# Side-chain recognition between a minibinder and glutathione peroxidase

The target is a glutathione peroxidase from the Terrabacteria group.

Target sequence: MDLSKIELERIDGTKESMEKYLGNILLIVNTASKCGFTPQYEALEALYKKYHEKGFEILGFPCNQFKEQEPEEESKIAEFCKLNYGVTFPLFSKIDVKGKNMHPLYRFLTEKKEFQGFDEGHPLSGKLHEIISAEEPDYKNSSDIKWNFTKFLINRDGTVIDRFEPTADMDRVEHALEELFPEKEV

Starting binder sequence: QLSPAIIRSIKRFAKILAKESGFTEEEMFELFFFYIIENGIAKGLSDEEFEELSKRFRKFVKELRKKR

Backbone model:
């Protein structure tokens, strides 16, 4: 699948394609407003502000598939993110990230990087296992998105470099990002 | 949707508890946010309800620390 031809819809209804964002380092994140991991918007915005002008984009995709934690319409989602977390990176219209109606972007991503496991040290990892395994006992054996705030890091050439589950420390995400940006001379 | 004021209060309380727990501020913020959502009072949370949940959450964190 040609990543550049994948169609996108901004949260305000504006039509785009992935071509607009290629050439940047990209972090692709499925999001929700009513999730334990929703506070990660703060760290994501901090990364965006730090690296955006160096050629970094974060693309946020609201998704209601995990415990219906993104039930609101797009205008309310956008308002929430702006008012509570000052989000300035692009947000898109709500999509499915798994199942029959999975958005083509997420088919591309999950075909490239499999589930990385939930970090044992995170206080929510046990709860996620409990919730997910109750409905899908074999969930660890698929590459499907497992929860809100799953992240994919994409290199400038469109190569998918890494996948981070919501329990991954944001310092690990930042470290991976740092390796892709040359240090500026003083 | 939780109000900006409540979210700021969650963050402030999480910062305090992180010092007592061995979890990072970010982890504690996520855990407290999860706790509020799981208790079904995410929308329209009164000051009294928030204070009560905060007390229960502190006890919950102490139990998690024992297991860590």
């Amino acid at each position: 699948m040609d990543l550049s031809k994948i169609e996108l819809e901004r949260i305000d209804g504006t039509k785009e394609s992935m071509e607009k964002y290629l050439g940047n380092i990209l972090l692709i994140v499925n999001t929700a407003s009513k999730c334990g991991f929703t506070p990660q918007y703060e760290a994501l915005e901090a990364l965006y502000k730090k690296y955006h002008e160096k050629g970094f984009e974060i693309l946020g995709f609201p998704c209601n598939q995990f415990k219906e934690q993104e039930p609101e319409e797009e205008s309310k989602i956008a308002e929430f993110c702006k008012l509570n977390y000052g989000v300035t990176f692009p947000l898109f219209s709500k999509i499915d990230v798994k199942g029959k109606n999975m958005h083509p972007l997420y088919r591309f991503l999950t075909e490239k990087k499999e589930f990385q496991g939930f970090d044992e040290g995170h206080p929510l990892s046990g709860k996620l296992h409990e919730i997910i395994s109750a409905e899908e006992p074999d969930y660890k054996n698929s590459s499907d998105i497992k929860w809100n705030f799953t992240k994919f890091l994409i290199n400038r050439d469109g190569t998918v470099i890494d996948r981070f589950e919501p329990t991954a420390d944001m310092d690990r995400v930042e470290h991976a990002l740092e390796e892709l940006f040359p240090e500026k001379e003083v | 949707q939780l109000s900006p004021a409540i979210i700021r209060s969650i963050k402030r309380f999480a910062k305090i508890l992180a010092k007592e727990s061995g979890f990072t501020e970010e982890e504690m913020f996520e855990l407290f946010f999860f706790y509020i959502i799981e208790n079904g009072i995410a929308k329209g949370l009164s000051d009294e309800e928030f204070e009560e949940l905060s007390k229960r959450f502190r006890k919950f964190v102490k139990e998690l620390r024992k297991k860590r």

All structures and effects described here are predicted rather than measured, and real binding may differ.

## The amino terminus and helix 2

Predicted binding by the Q1T/F34I variant trails that of the starting design. Originally, binder Gln1 rests on target Phe80, and binder Phe34, in helix 2, lies against target Leu124 and Lys127. The smaller replacements may cover these surfaces poorly, but the variant cannot be placed reliably, and neither substitution can be blamed alone.

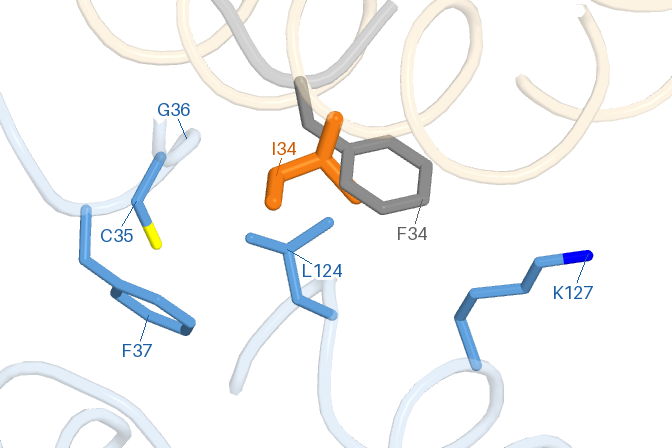
F34I near target Leu124 and Lys127, with the old side chain gray, the new one orange and target residues blue. Dashes in these pictures mark polar contacts in a single prediction; the text goes by what most predictions agree on, which may be fewer bonds.

Put simply, E26M is expected to make the binder stick more tightly. Glu26, in helix 2, has no steady partner, whereas methionine reaches target Pro39, whose nonpolar ring plausibly suits a flexible hydrophobic chain. This variant becomes the working design.

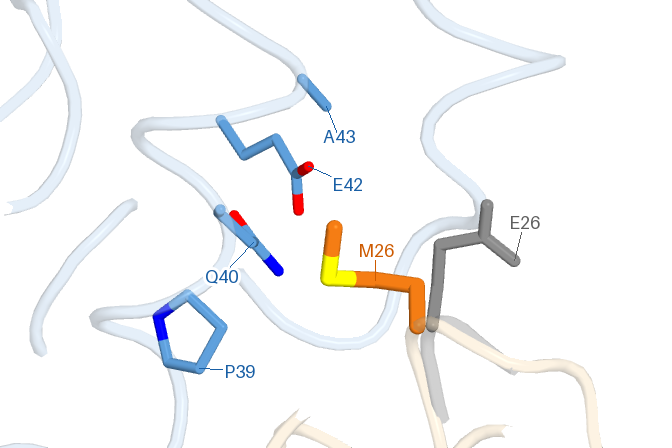
E26M beside target Pro39, Gln40, Glu42 and Ala43.

With F23Y, the modelled binder appears to hold the target far less tightly. Phe23, in the loop before helix 2, lies on target Pro123. Tyrosine adds only a hydroxyl, yet no dependable binding arrangement emerges, leaving no contacts to explain the loss. Phe23 stays.

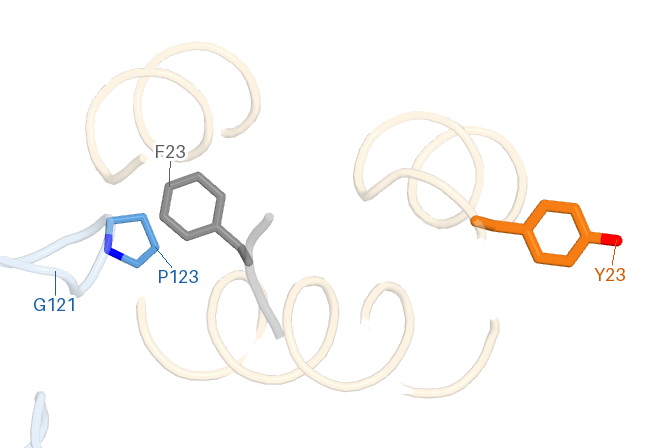
F23Y laid onto the working design's pose, near target Gly121 and Pro123.

## The polar center of helix 2

Here E30S is examined, and predicted binding is diminished. Binder Glu30 lies along target Gly36, Phe37 and Pro39 and hydrogen-bonds to Gln40 and His122. Serine bonds instead to the backbone of Gly36, probably being too short for the original partners. A new contact between binder Ile7 and target Tyr85 does not make up the difference.

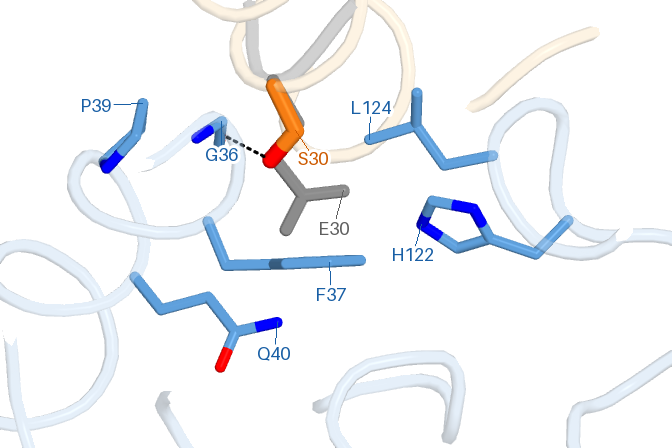
E30S among target Gly36, Phe37, Pro39, Gln40 and His122.

Computed binding by the E30S/I37F variant resembles that of the working design. Ser30 again bonds to target Gly36. Farther along helix 2, Ile37 touches only target Lys34, while phenylalanine also covers Cys35, which binder Phe33 relinquishes. Since E30S alone is unfavorable, the larger ring seems to offset its cost. The pair is not adopted.

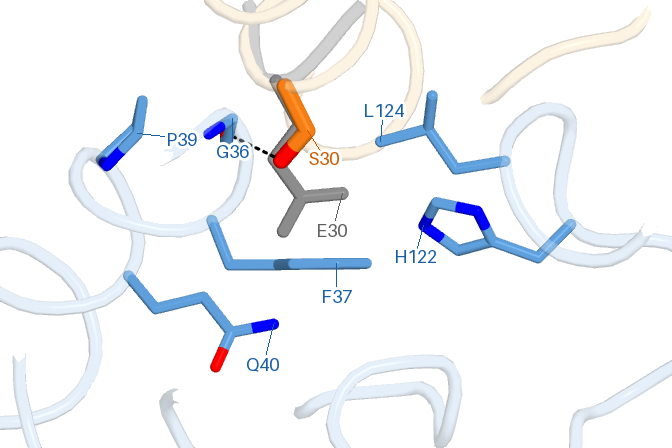
E30S in the double variant, with target Gly36, Gln40 and His122.

## The edges of the interface

P4H is predicted to make the binder stick much less tightly. Pro4, early in helix 1, only grazes target Leu83 and Asn84, and the histidine variant has no reliable placement. Such slight contact does not explain the loss, although proline's rigid backbone may help shape the start of the helix.

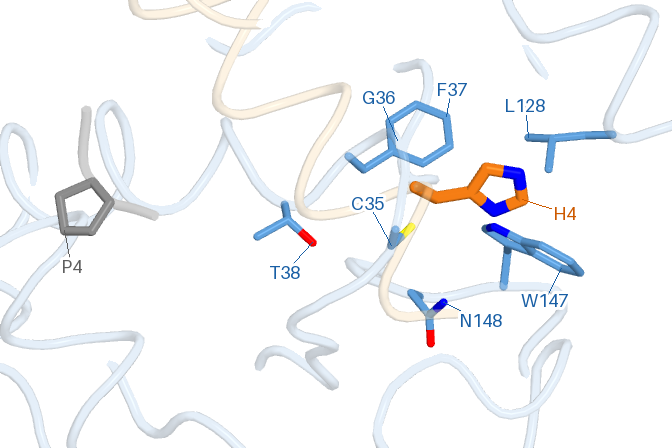
P4H laid onto the working design's pose, with target residues including Cys35, Phe37 and Trp147.

With I37F/K43D, the binder appears in the prediction to bind more tightly. Binder Phe37 again spans target Lys34 and Cys35, taking over the latter from binder Phe33. Position 43, in a binder loop, has no steady partner as either lysine or aspartate. The E30S/I37F result points toward the ring, but the charge reversal may also contribute. Both substitutions are carried forward.

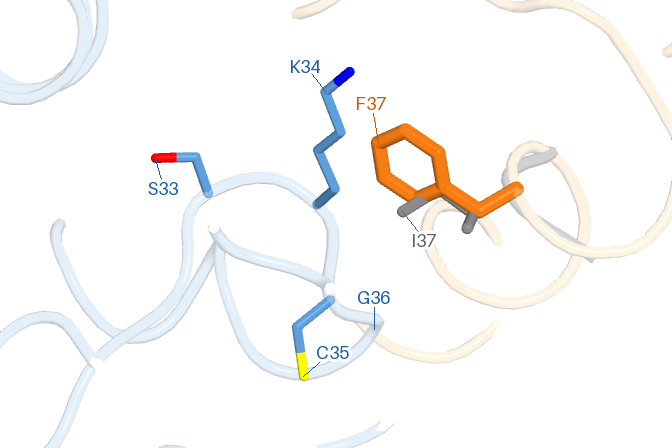
I37F against target Ser33, Lys34, Cys35 and Gly36.

## The face toward target Pro39 and Pro123

The next substitution is F29E, and modelled binding is enhanced by it. In helix 2, glutamate keeps phenylalanine's contact with target Pro39 but approaches the like charge of target Glu42, so the local chemistry offers little explanation. Elsewhere, binder Phe34 gains target Ile131, and binder Asp43 forms a salt bridge with target Lys34 while nearing the negative Glu72. A small shift of the binder may bring gains that outweigh both repulsions. Glu29 joins the working design.

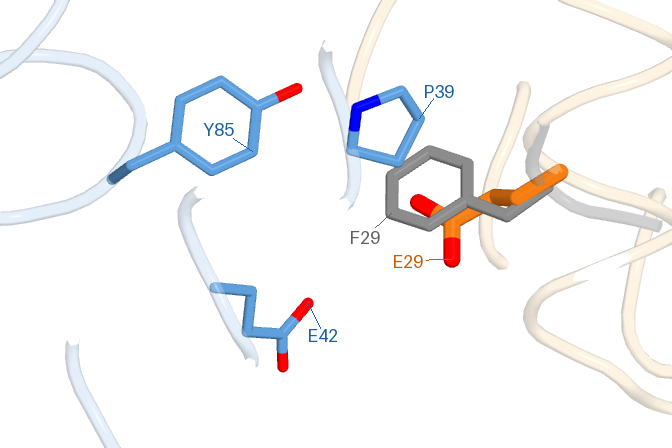
F29E near target Pro39, Glu42 and Tyr85.

Predicted binding by the E30H/F37Y variant falls behind that of the working design. Binder His30 touches a broad patch and keeps the hydrogen bond to target His122, but loses the one to Gln40. Binder Tyr37 covers target Lys34 and Cys35 as phenylalanine does. Binder Met26 and Phe33 also part from target Pro39 and Thr38, respectively. The missing hydrogen bond is a plausible cause, though the substitutions are not separated.

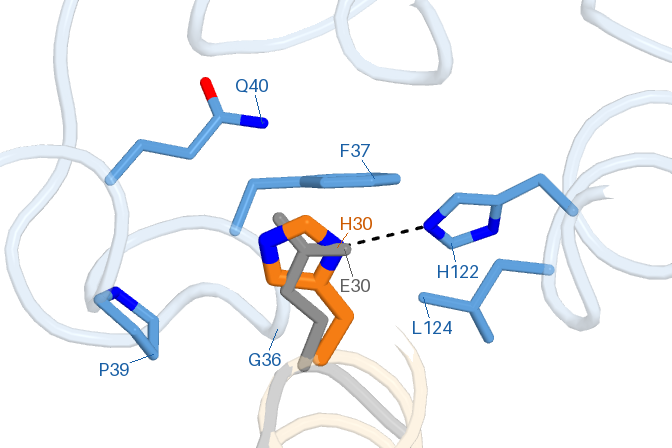
E30H among target Gly36, Phe37, Pro39, Gln40 and His122.

Tried on the current working design, F23Y is expected to leave the binder sticking about as before. Either ring rests on target Pro123, and phenylalanine is retained. The earlier large loss therefore seems to depend on the surrounding sequence, since the site can accommodate the hydroxyl here.

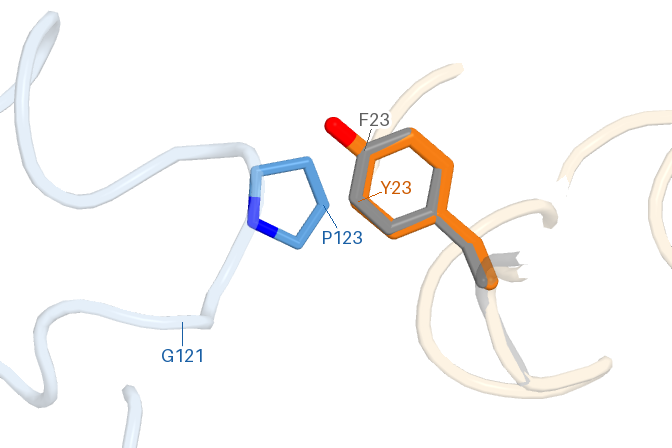
F23Y beside target Gly121 and Pro123.

## The hydrogen-bonding sites at binder positions 1 and 30

With Q1I, the modelled binder appears to bind less tightly. Binder Gln1 now lies against target Glu72 and Phe80 and hydrogen-bonds to the backbone of Lys76. Isoleucine adds contacts with target Ser33 and Lys34 but gives up that bond. Its short, branched chain may not fit well enough to repay the loss.

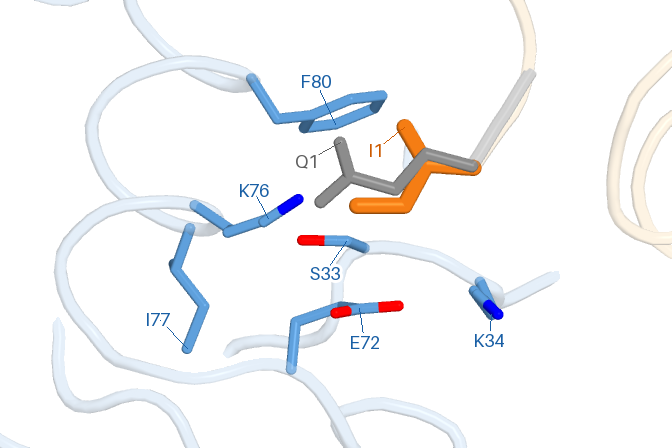
Q1I near target Ser33, Lys34, Glu72, Lys76 and Phe80.

When E30L is examined, predicted binding is greatly diminished. Leucine lies against target Gly36, Phe37 and Pro39, but cannot reproduce glutamate's hydrogen bonds to Gln40 and His122. Binder Phe33 also loses target Thr38. Serine and histidine each offer some hydrogen bonding here, which may explain why their variants suffer less. Glu30 stays.

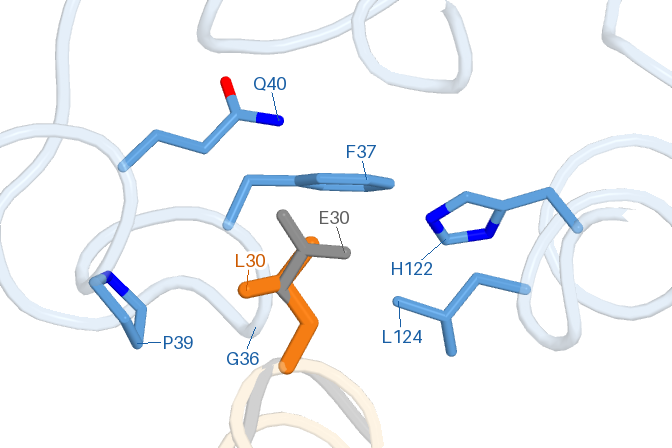
E30L facing target Gly36, Phe37, Pro39, Gln40 and His122.

Computed binding by the Q1M/E27Q variant surpasses that of the working design. Binder Met1 also forfeits the bond to target Lys76, but keeps Glu72 and Phe80 and adds Ser33 and Ile77. Its unbranched chain may thus reach nonpolar surface that isoleucine misses. In helix 2, Gln27 meets target His122 and Pro123 just as glutamate does, while binder Glu30 now also rests against His122. Both substitutions are kept, with their separate shares unresolved by this variant.

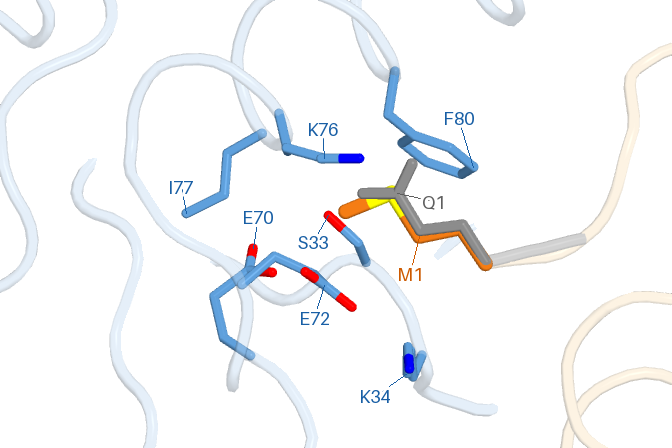
Q1M among target Ser33, Glu72, Lys76, Ile77 and Phe80.

## The target's Pro123 loop and Asn84 helix

Put simply, F23Y/Q27E leaves predicted binding about where it is, and the working design stands. Binder residue 23 still touches target Pro123, and residue 27 still touches His122 and Pro123. Since F23Y alone was most recently neutral, charge at position 27 seems to matter little, which suggests that Met1 supplies the preceding gain.

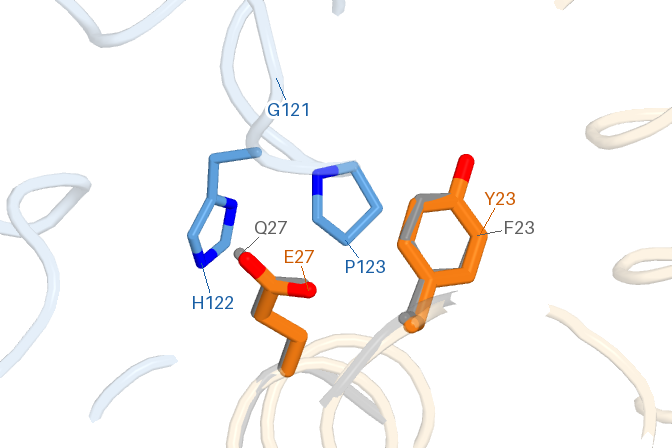
F23Y and Q27E around target Gly121, His122 and Pro123.

With P4Q/I7Y, the binder is predicted to bind far less tightly. In helix 1, Gln4 gains a hydrogen bond to the backbone of target Leu83. However, where Ile7 sits against target Phe80 and Asn84, tyrosine merely brushes Asn84 and Tyr85. Binder Met1 loses target Ser33 and Ile77, and binder Phe33 loses Thr38. Either the bulky ring or the removal of proline could unseat this end of the binder.

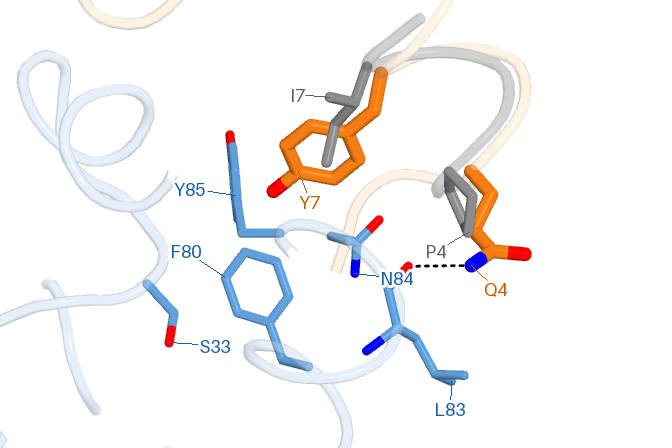
P4Q and I7Y near target Phe80, Leu83, Asn84 and Tyr85.

## The interface as a whole

The best design carries Q1M/E26M/E27Q/F29E/I37F/K43D. It is predicted to bind far better than the starting design, through a confidently modelled interface.

Final binder sequence: MLSPAIIRSIKRFAKILAKESGFTEMQMEELFFFYIFENGIADGLSDEEFEELSKRFRKFVKELRKKR

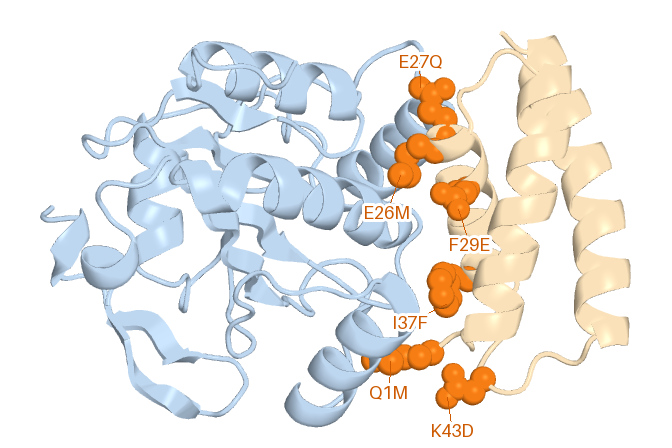
The final complex, with the target pale blue, the binder pale orange and side chains that differ from the start as orange spheres.

The predictions favor a polar anchor surrounded by nonpolar contacts. The anchor is binder Glu30, hydrogen-bonded to target Gln40 and His122. Around it, they favor methionine at binder position 26 against target Pro39 and, probably, phenylalanine at 37 over target Lys34 and Cys35. Binder Phe23, Leu31 and Phe34 together cover target Pro123, Leu124, Lys127 and Ile131. Binder Phe33 lies on target Gly36, Thr38 and Pro39, and binder Lys11 pairs with target Glu42, although neither binder position is varied.

Near target Phe80, the favored combination is a flexible Met1, a rigid Pro4 and a compact, hydrophobic Ile7. Glutamate is preferred to phenylalanine at binder position 29, perhaps indirectly, and binder Asp43 offers target Lys34 an opposite charge. Position 27 seems to accept either glutamate or glutamine.

The predictions argue against replacing Glu30, above all with a side chain unable to hydrogen-bond, and against isoleucine at position 1, histidine at 4 and the P4Q/I7Y pair. Tyrosine at 23 is at best neutral.